Target, glucose 1-dehydrogenase from Bacillota: MANGNKVAIITGGGSGLGQSTAFRLAEEKVNIVVVDISEEGGKETVEMVKKLGVEAIFIKADVSKQEDVKNMSIKR

Starting antibody Fv: VH: EVQLQQSGAELVRAGSSVKMSCKASGYDFTKYFYNWVKQRPGQGLEWIGYISLYYDYTKYNEKFKGKTTLTVDKSSSTAYMQLRSLTSEDSAVYFCARTGLRPFGEGLDYWGQGTTLTVSS VL: DISMTQGTSSLSARLGDRVTISCRASQDIEGFLNWYQQKPDGTVSLLIYYASNLKSGVPSRFSGSGSGTDYSLTISTLEQEDIATYFCQQNLDRKWTFGGGTKLEIK

Modelled complex:
């Protein structure tokens, strides 16, 4: 079954290197959260990695903008 | 030995349908995506779509949605492509080719010999 | 859609020459670029995957390079059997696309 306590958040997981990473981690039974601006690509990744026996969800987000905001500040 | 053997050339009338086959041998049929690629004379290659038994997943290039249906048969280790409502634009050589379970980062590593389709009016 | 441009549609060279075939993508494809050879009899085979990895069984005179939008296939010493059309292909996004091909002929 899935690698119980482990969850990976994969930014850009709807295509390219992010998608490749999602498949590799799912093969090691890590549960996956796919974050991507592409709903079609992100949902495709989630659908496939679930077949590898893990749990997965898709979150639509523009990670480049979120990363820029987060890099500017972490408020106390 | 990995081999993809495609069905023979087809000569068909416009408006009809055709179904081509791609029989795999020498490896575990279920561990690959089966891709179809169109090549018209004097034109490049166009990816049509892929299908996987392992993922129970089929994806089409939008240009070919409605024109094509991809299926697979595990018991015969054969992938199929059906083209419907044929026109002269469908006259081409059609290849099947495989990719691994990670279709990104790996190429179409083995190709069938191609099936020539000629659509007559 | 990611378009793939091969700037040269036809190229002639002599046996023993070093030949380079170019491919440009309309956007960064992160190295997700493959090269295929189509022989005159129509058979297609993979040469290079992920920009620079040589497929097992492909002669070492073939090599791939590039990154971002610009990629190249090089034949270090052209041989008679290399008469073929060469296609690049991106497999980054959800709709895979091919370059228009470069037909290589030997003088």
């Amino acid at each position: 079954m899935a690698n119980g306590n482990k969850v990976a958040i994969i930014t850009g997981g709807g295509s390219g290197l992010g998608q490749s990473t999602a498949f590799r981690l799912a093969e090691e039974k890590v549960n996956i959260v796919v974050v991507d601006i592409s709903e079609e690509g992100g949902k495709e990744t989630v659908e496939m990695v679930k077949k590898l026996g893990v749990e997965a969800i898709f979150i639509k987000a523009d990670v480049s903008k979120q990363e820029d905001v987060k890099n500017m500040s972490i408020k106390r | 030995e990995v081999q993809l053997q495609q069905s023979g050339a087809e000569l068909v009338r416009a408006g009809s349908s055709v179904k081509m086959s791609c029989k795999a041998s020498g490896y575990d049929f279920t561990k690959y995506f089966y891709n179809w690629v169109k090549q018209r004379p004097g034109q490049g290659l166009e990816w049509i779509g892929y299908i996987s038994l392992y993922y129970d997943y089929t994806k089409y290039n939008e240009k070919f949605k409605g024109k094509t249906t991809l299926t697979v048969d595990k018991s015969s280790s054969t992938a199929y492509m059906q083209l419907r409502s044929l026109t002269s634009e469908d006259s081409a050589v059609y290849f099947c080719a495989r990719t691994g379970l990670r279709p990104f980062g790996e190429g179409l590593d083995y190709w069938g010999q191609g099936t020539t389709l000629t659509v007559s009016s | 859609d990611i378009s793939m441009t091969q700037g040269t549609s036809s190229l002639s060279a002599r046996l023993g020459d070093r030949v380079t075939i170019s491919c440009r993508a309309s956007q960064d494809i992160e190295g997700f670029l493959n090269w295929y050879q189509q022989k005159p009899d129509g058979t297609v085979s993979l040469l290079i995957y992920y920009a620079s990895n040589l497929k097992s069984g492909v002669p070492s005179r073939f090599s791939g390079s590039g990154s971002g939008t610009d990629y190249s296939l090089t034949i270090s010493t052209l041989e008679q059997e290399d008469i073929a059309t060469y296609f690049c292909q991106q497999n980054l996004d959800r709709k895979w696309t091919f370059g228009g091909g470069t037909k290589l002929e030997i003088k």

The site ran from target loop residues Ser15 and Gly16 across two helical stretches, Leu17 to Glu27 and Glu40 to Leu52. It mixed nonpolar side chains, such as Phe23 and Met48, with charged ones, such as Arg24 and Glu44.

Binder residues are marked HC (heavy chain) or LC (light chain) and numbered sequentially along each chain; unmarked residues are the target's. All structures and outcomes here were computed, not measured. Each step modified the parent, the best design up to that point.

Step 1 combined HC Tyr55→Phe and HC Phe104→Glu. The tyrosine had rested against Phe23, Met48, Lys51 and Leu52, the phenylalanine against Gln19 and Ser20. The pair strengthened the predicted interaction and was carried forward. HC Phe55 kept the nonpolar partners but left Lys51, while HC Glu104 touched Leu17, hydrogen-bonded to Ser20 and formed a salt bridge with Arg24. Both plausibly suited their surroundings, though their contributions could not be separated.

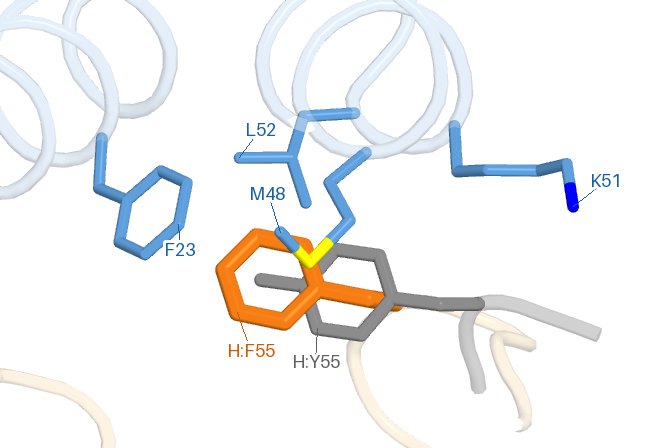
HC Tyr55→Phe beside Phe23, Met48, Lys51 and Leu52, with the old side chain gray, the new one orange and target residues blue. Here and below, any dashes link polar atoms that lie close in one sampled model; the description keeps to bonds found in a majority of the models.

Step 2 made HC Phe33→Val and HC Tyr54→Ile. The first ring had contacted Met48; the second had touched Leu52 and hydrogen-bonded to Glu27. Applied to the parent, these changes disfavored predicted binding. Valine found no steady partner, isoleucine only grazed Leu52, and the HC Glu104 salt bridge disappeared. The shorter side chains probably lacked reach.

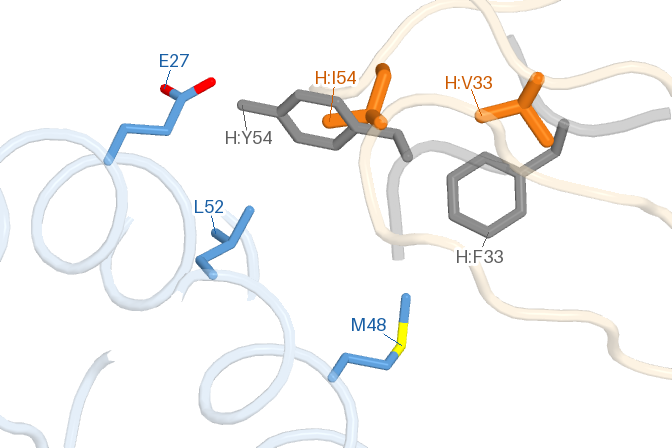
HC Tyr54→Ile and HC Phe33→Val near Glu27, Met48 and Leu52.

Step 3 tried HC Tyr54→Arg, replacing the same link to Glu27 and Leu52. The variant was predicted to bind less strongly than the parent. Arginine formed a salt bridge with Glu27 but left Leu52, suggesting that charge pairing could not replace tyrosine's combination of packing and hydrogen bonding.

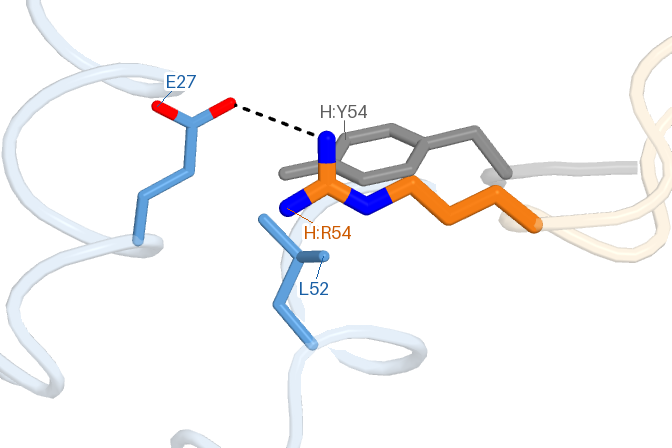
HC Tyr54→Arg with Glu27 and Leu52.

Step 4 paired HC Arg102→Asp with HC Glu104→Asp. The arginine had touched Ser20 and paired with Glu27 while lying against the like-charged Arg24; the glutamate had engaged Leu17, Ser20 and Arg24. This variant was a weaker binder in the model. Both aspartates hydrogen-bonded to Ser20, and HC Asp102 took over the Arg24 bridge, but their predecessors' contacts with Glu27 and Leu17 vanished. Relieving the repulsion apparently did not cover those losses.

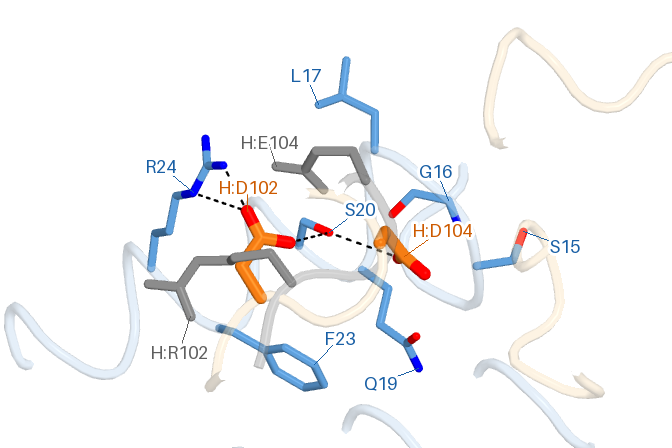
HC Arg102→Asp and HC Glu104→Asp near Gly16, Leu17, Ser20 and Arg24.

Step 5 changed that arginine alone, between Ser20, Arg24 and Glu27. With HC Arg102→Tyr, predicted affinity rose, and the variant became the parent. Tyrosine lay against Phe23, Arg24 and Glu27 and hydrogen-bonded to Glu27. It probably helped by removing positive charge beside Arg24 while still fitting the surface.

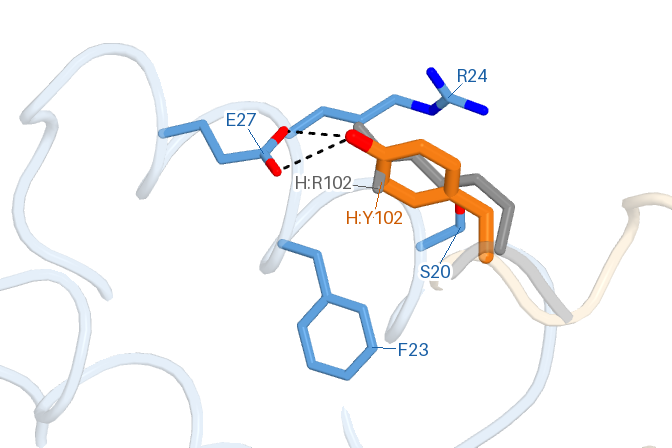
HC Arg102→Tyr among Ser20, Phe23, Arg24 and Glu27.

Step 6, HC Tyr102→Trp, enlarged the ring facing Phe23, Arg24 and Glu27. The outcome was a large predicted destabilization of the complex. Tryptophan touched only Ser20 and Arg24, and neighboring HC Pro103 came away from Gly16 and Ser20. Its bulk may have displaced the CDR-H3 loop.

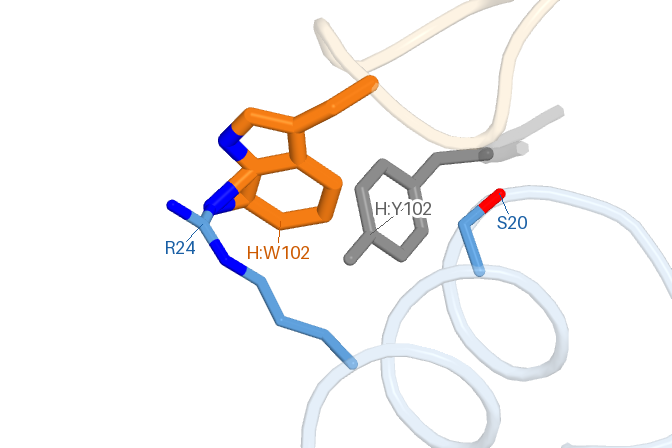
HC Tyr102→Trp with Ser20 and Arg24, the old binder laid onto the new pose.

Step 7 introduced HC Tyr57→Lys and LC Arg94→Glu. The tyrosine had covered Glu44, Glu47 and Met48, hydrogen-bonding to Glu44; the arginine had only brushed Gln19 and Phe23. The pair greatly weakened the predicted interaction. The model could not place the variant reliably, so any explanation is tentative: it lost a broadly packed ring and gained an acid near an acidic helix.

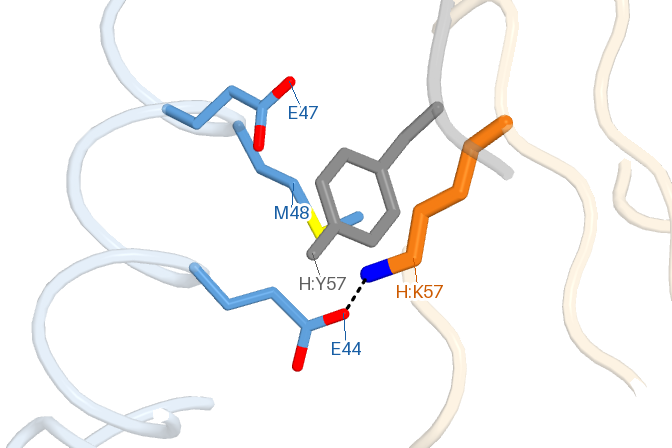
HC Tyr57→Lys with Glu44, Glu47 and Met48.

Step 8, HC Tyr54→Leu, returned to the ring spanning Glu27 and Leu52. The change disfavored binding in the model. Leucine kept Leu52 but lost Glu27, the reverse of arginine in step 3, suggesting that this position needed to serve both partners.

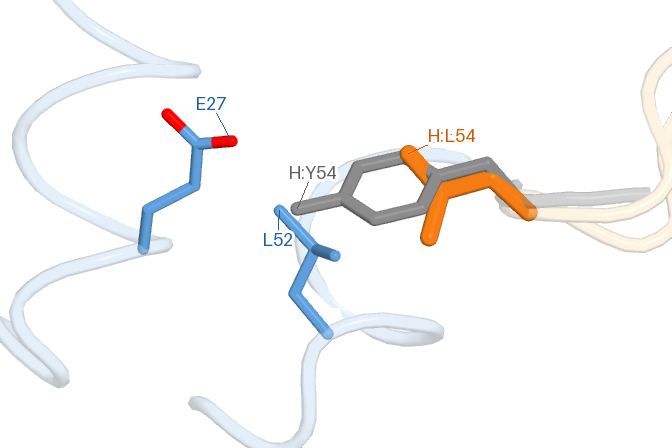
HC Tyr54→Leu beside Glu27 and Leu52.

Step 9 made HC Phe33→Gly and HC Lys59→Asp, replacing a Met48 contact and a salt bridge to Glu44. The variant was predicted to bind far less strongly. Glycine held nothing, and aspartate put negative charge beside Glu44. Lost packing and repulsion probably both contributed.

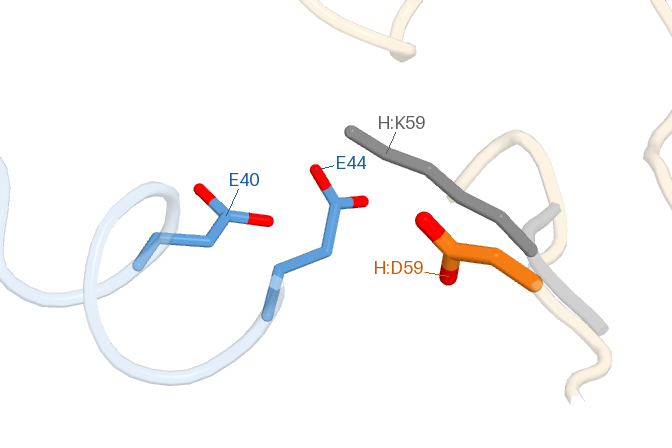
HC Lys59→Asp near Glu40 and Glu44.

Step 10, LC Glu30→Asp, shortened a CDR-L1 residue with no steady target contact. Predicted binding was essentially no different, and the parent was retained. Aspartate made no lasting contact either, as expected for a conservative change outside the interface.

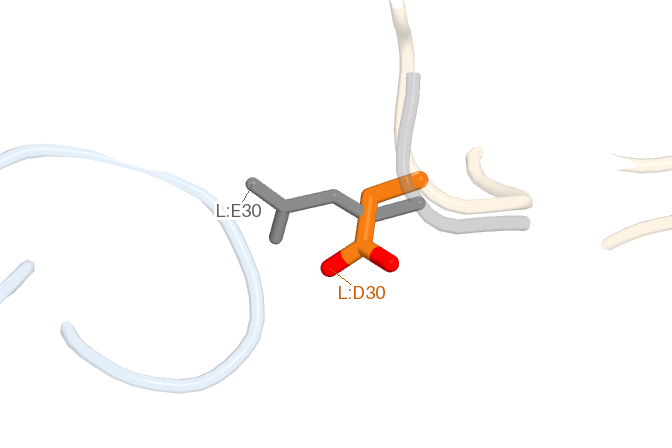
LC Glu30→Asp, with no target residue close enough to draw.

Step 11 combined HC Tyr102→Trp, facing Phe23, Arg24 and Glu27, with HC Glu104→Tyr, facing Leu17, Ser20 and Arg24. Predicted affinity fell sharply. Tryptophan again touched only Ser20 and Arg24, while the new tyrosine skimmed Ser20 and offered no salt bridge. Tryptophan alone had been very costly, so the tyrosine's share was unclear.

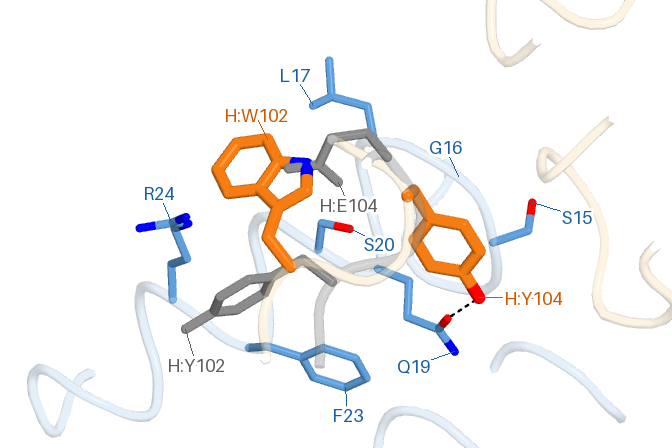
HC Tyr102→Trp and HC Glu104→Tyr near Leu17, Ser20, Phe23 and Arg24.

Step 12 made LC Phe32→Trp and LC Asp93→Thr. The ring had rested on Gly16 and Leu17, and the aspartate had grazed Ser15. Together the changes destabilized the modelled complex. Tryptophan kept the same partners, threonine had none, and hydrogen bonds appeared elsewhere, so the contacts did not explain the decline.

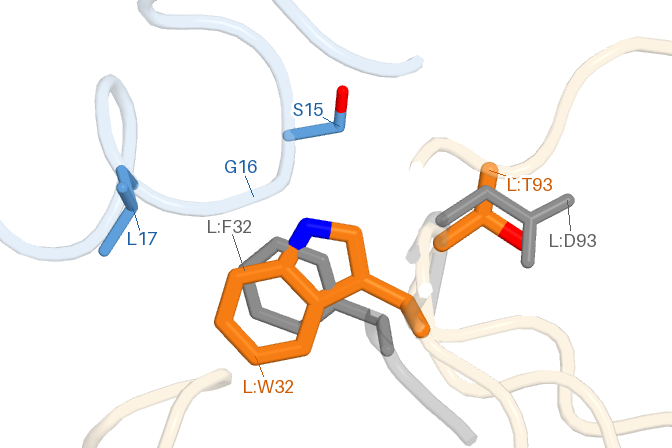
LC Phe32→Trp and LC Asp93→Thr beside Ser15, Gly16 and Leu17.

Step 13 introduced HC Lys59→Glu and LC Leu92→Glu. The lysine had paired with Glu44; the leucine had touched Ser15 and made a backbone hydrogen bond with Gly16. The predicted interaction became much weaker, and the binder's placement was uncertain. Repulsion from Glu44 would fit step 9, although neither step isolated it.

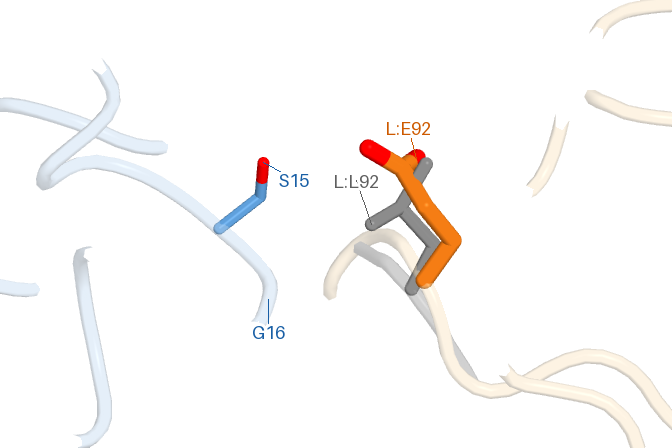
LC Leu92→Glu near Ser15 and Gly16, the variant laid onto the earlier design's pose.

Step 14 paired HC Glu104→Tyr with LC Lys95→Tyr, replacing residues that formed salt bridges with Arg24 and Glu40, respectively. These changes strongly disfavored predicted binding. HC Tyr104 lay along Ser15, Gly16 and Gln19, hydrogen-bonding to Gln19, while LC Tyr95 hydrogen-bonded to Glu40. LC Arg94 gained bridges to Glu40 and Glu44, but these apparently could not offset the lost charge pairs and loosened loop packing.

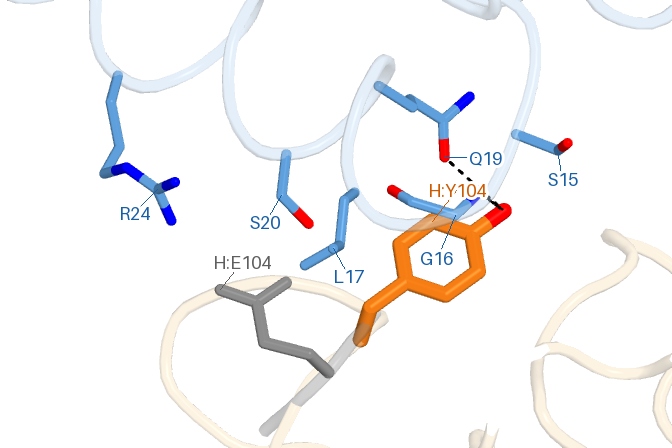
HC Glu104→Tyr near Ser15, Gly16, Gln19, Ser20 and Arg24.

Step 15 made HC Tyr54→Asn and HC Tyr102→Ser. Both rings had hydrogen-bonded to Glu27, the first also touching Leu52 and the second Phe23 and Arg24. The variant was expected to bind far less strongly. Asparagine hardly reached Glu27 or Leu52, and serine had no steady partner. Shrinking both together probably left this patch poorly covered.

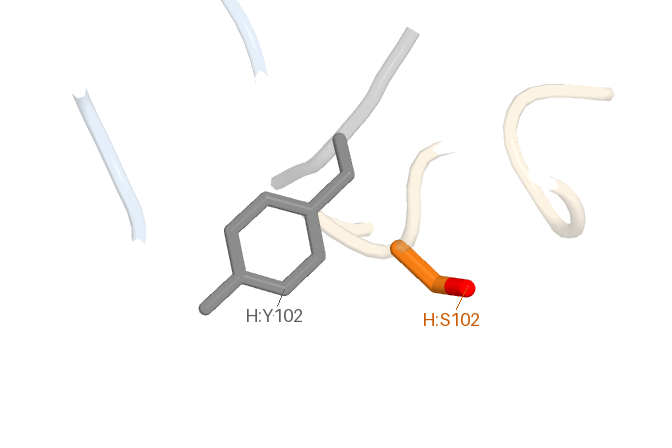
HC Tyr102→Ser, the old binder laid onto the new pose, with no target residue close enough to draw.

Step 16 introduced HC Gly105→His and HC Leu108→Glu at CDR-H3 positions without steady target contacts. The variant was a stronger predicted binder and became the parent. Histidine hydrogen-bonded to Arg24, while glutamate stayed off the target. Elsewhere, HC Lys59 gained a bridge to Glu40 and HC Leu101 reached Phe23, though HC Pro103 lost its contacts. The new hydrogen bond may have helped, but so may a reshaped loop; neither change was tried alone.

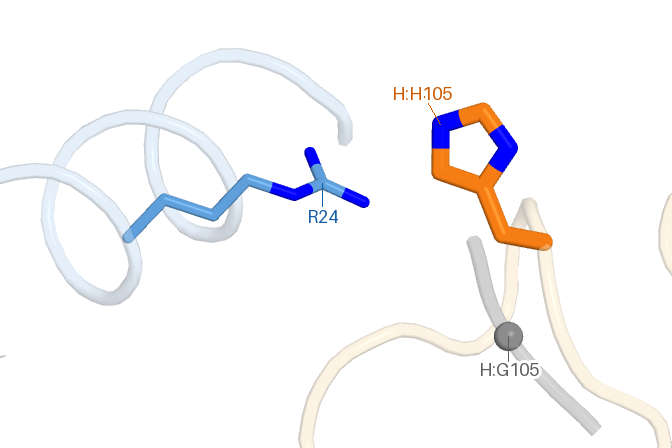
HC Gly105→His with Arg24, the old binder laid onto the new pose.

Step 17 combined HC Phe33→Met, at the Met48 contact, with HC Tyr54→Phe, facing Glu27 and Leu52. Predicted affinity fell. Methionine found no steady partner, and phenylalanine touched Glu27 and Leu52 without the hydrogen bond. Either the missing ring or the missing hydroxyl could have been responsible.

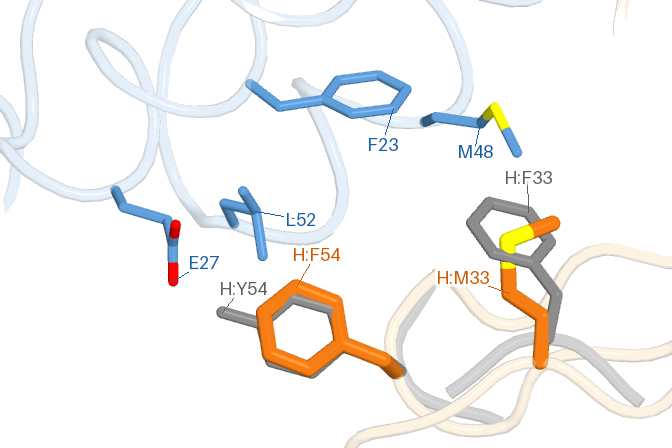
HC Tyr54→Phe and HC Phe33→Met near Phe23, Glu27, Met48 and Leu52.

Step 18, HC Tyr102→Thr, replaced a ring that touched Ser20, Phe23 and Arg24 and hydrogen-bonded to Glu27 and the Arg24 backbone. The complex's predicted stability was about unchanged, and the parent stayed. Threonine kept Ser20 and Arg24 without either hydrogen bond, while HC Phe33 reached Phe23. Tyrosine's extra contacts therefore seemed dispensable in this parent.

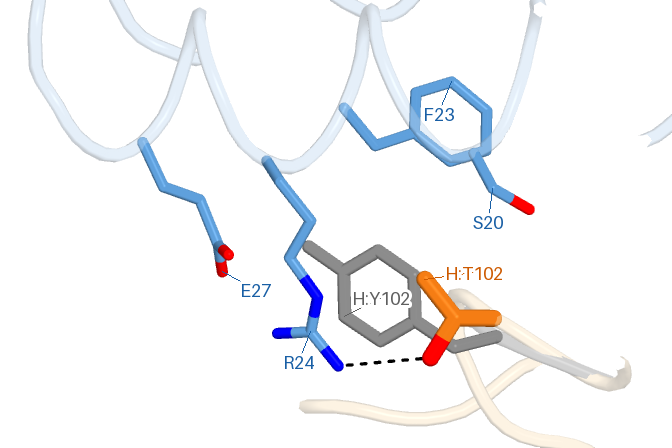
HC Tyr102→Thr among Ser20, Phe23, Arg24 and Glu27.

The best design came from step 16 and carried HC Tyr55→Phe, HC Arg102→Tyr, HC Phe104→Glu, HC Gly105→His and HC Leu108→Glu. It had a confidently modelled interface and was predicted to bind far better than the start.

Its sequence: VH: EVQLQQSGAELVRAGSSVKMSCKASGYDFTKYFYNWVKQRPGQGLEWIGYISLYFDYTKYNEKFKGKTTLTVDKSSSTAYMQLRSLTSEDSAVYFCARTGLYPEHEGEDYWGQGTTLTVSS VL: DISMTQGTSSLSARLGDRVTISCRASQDIEGFLNWYQQKPDGTVSLLIYYASNLKSGVPSRFSGSGSGTDYSLTISTLEQEDIATYFCQQNLDRKWTFGGGTKLEIK

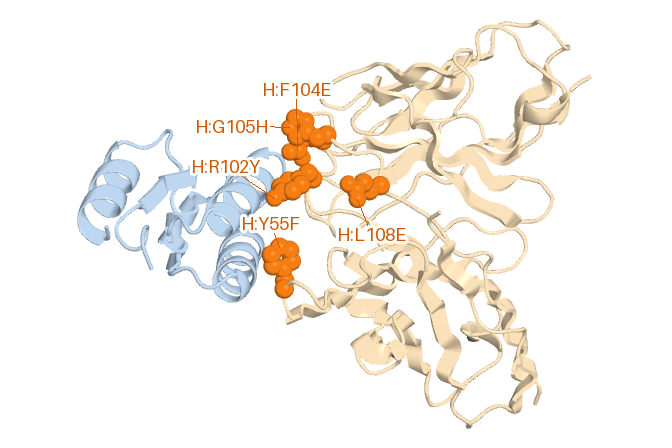
The whole final complex, target pale blue and binder pale orange, with side chains that differ from the start as orange spheres.

For this target, the predictions favored aromatic rings at HC 33, 55 and 57 over the patch around Met48, and tyrosine at HC 54 to span Glu27 and Leu52. Near Arg24, they favored an uncharged residue of moderate size at HC 102, tyrosine or, in the best design, threonine, alongside glutamate at HC 104 and histidine at HC 105. Lysines at HC 59 and LC 95 complemented Glu40 and Glu44, while LC Phe32 and LC Leu92 held the region around Gly16.

The predictions argued against tryptophan at HC 102 and against replacing HC Tyr54. With less certainty, because the changes came in pairs, they also disfavored acids at HC 59, tyrosine or aspartate at HC 104, and losing the ring at HC 33 or 57.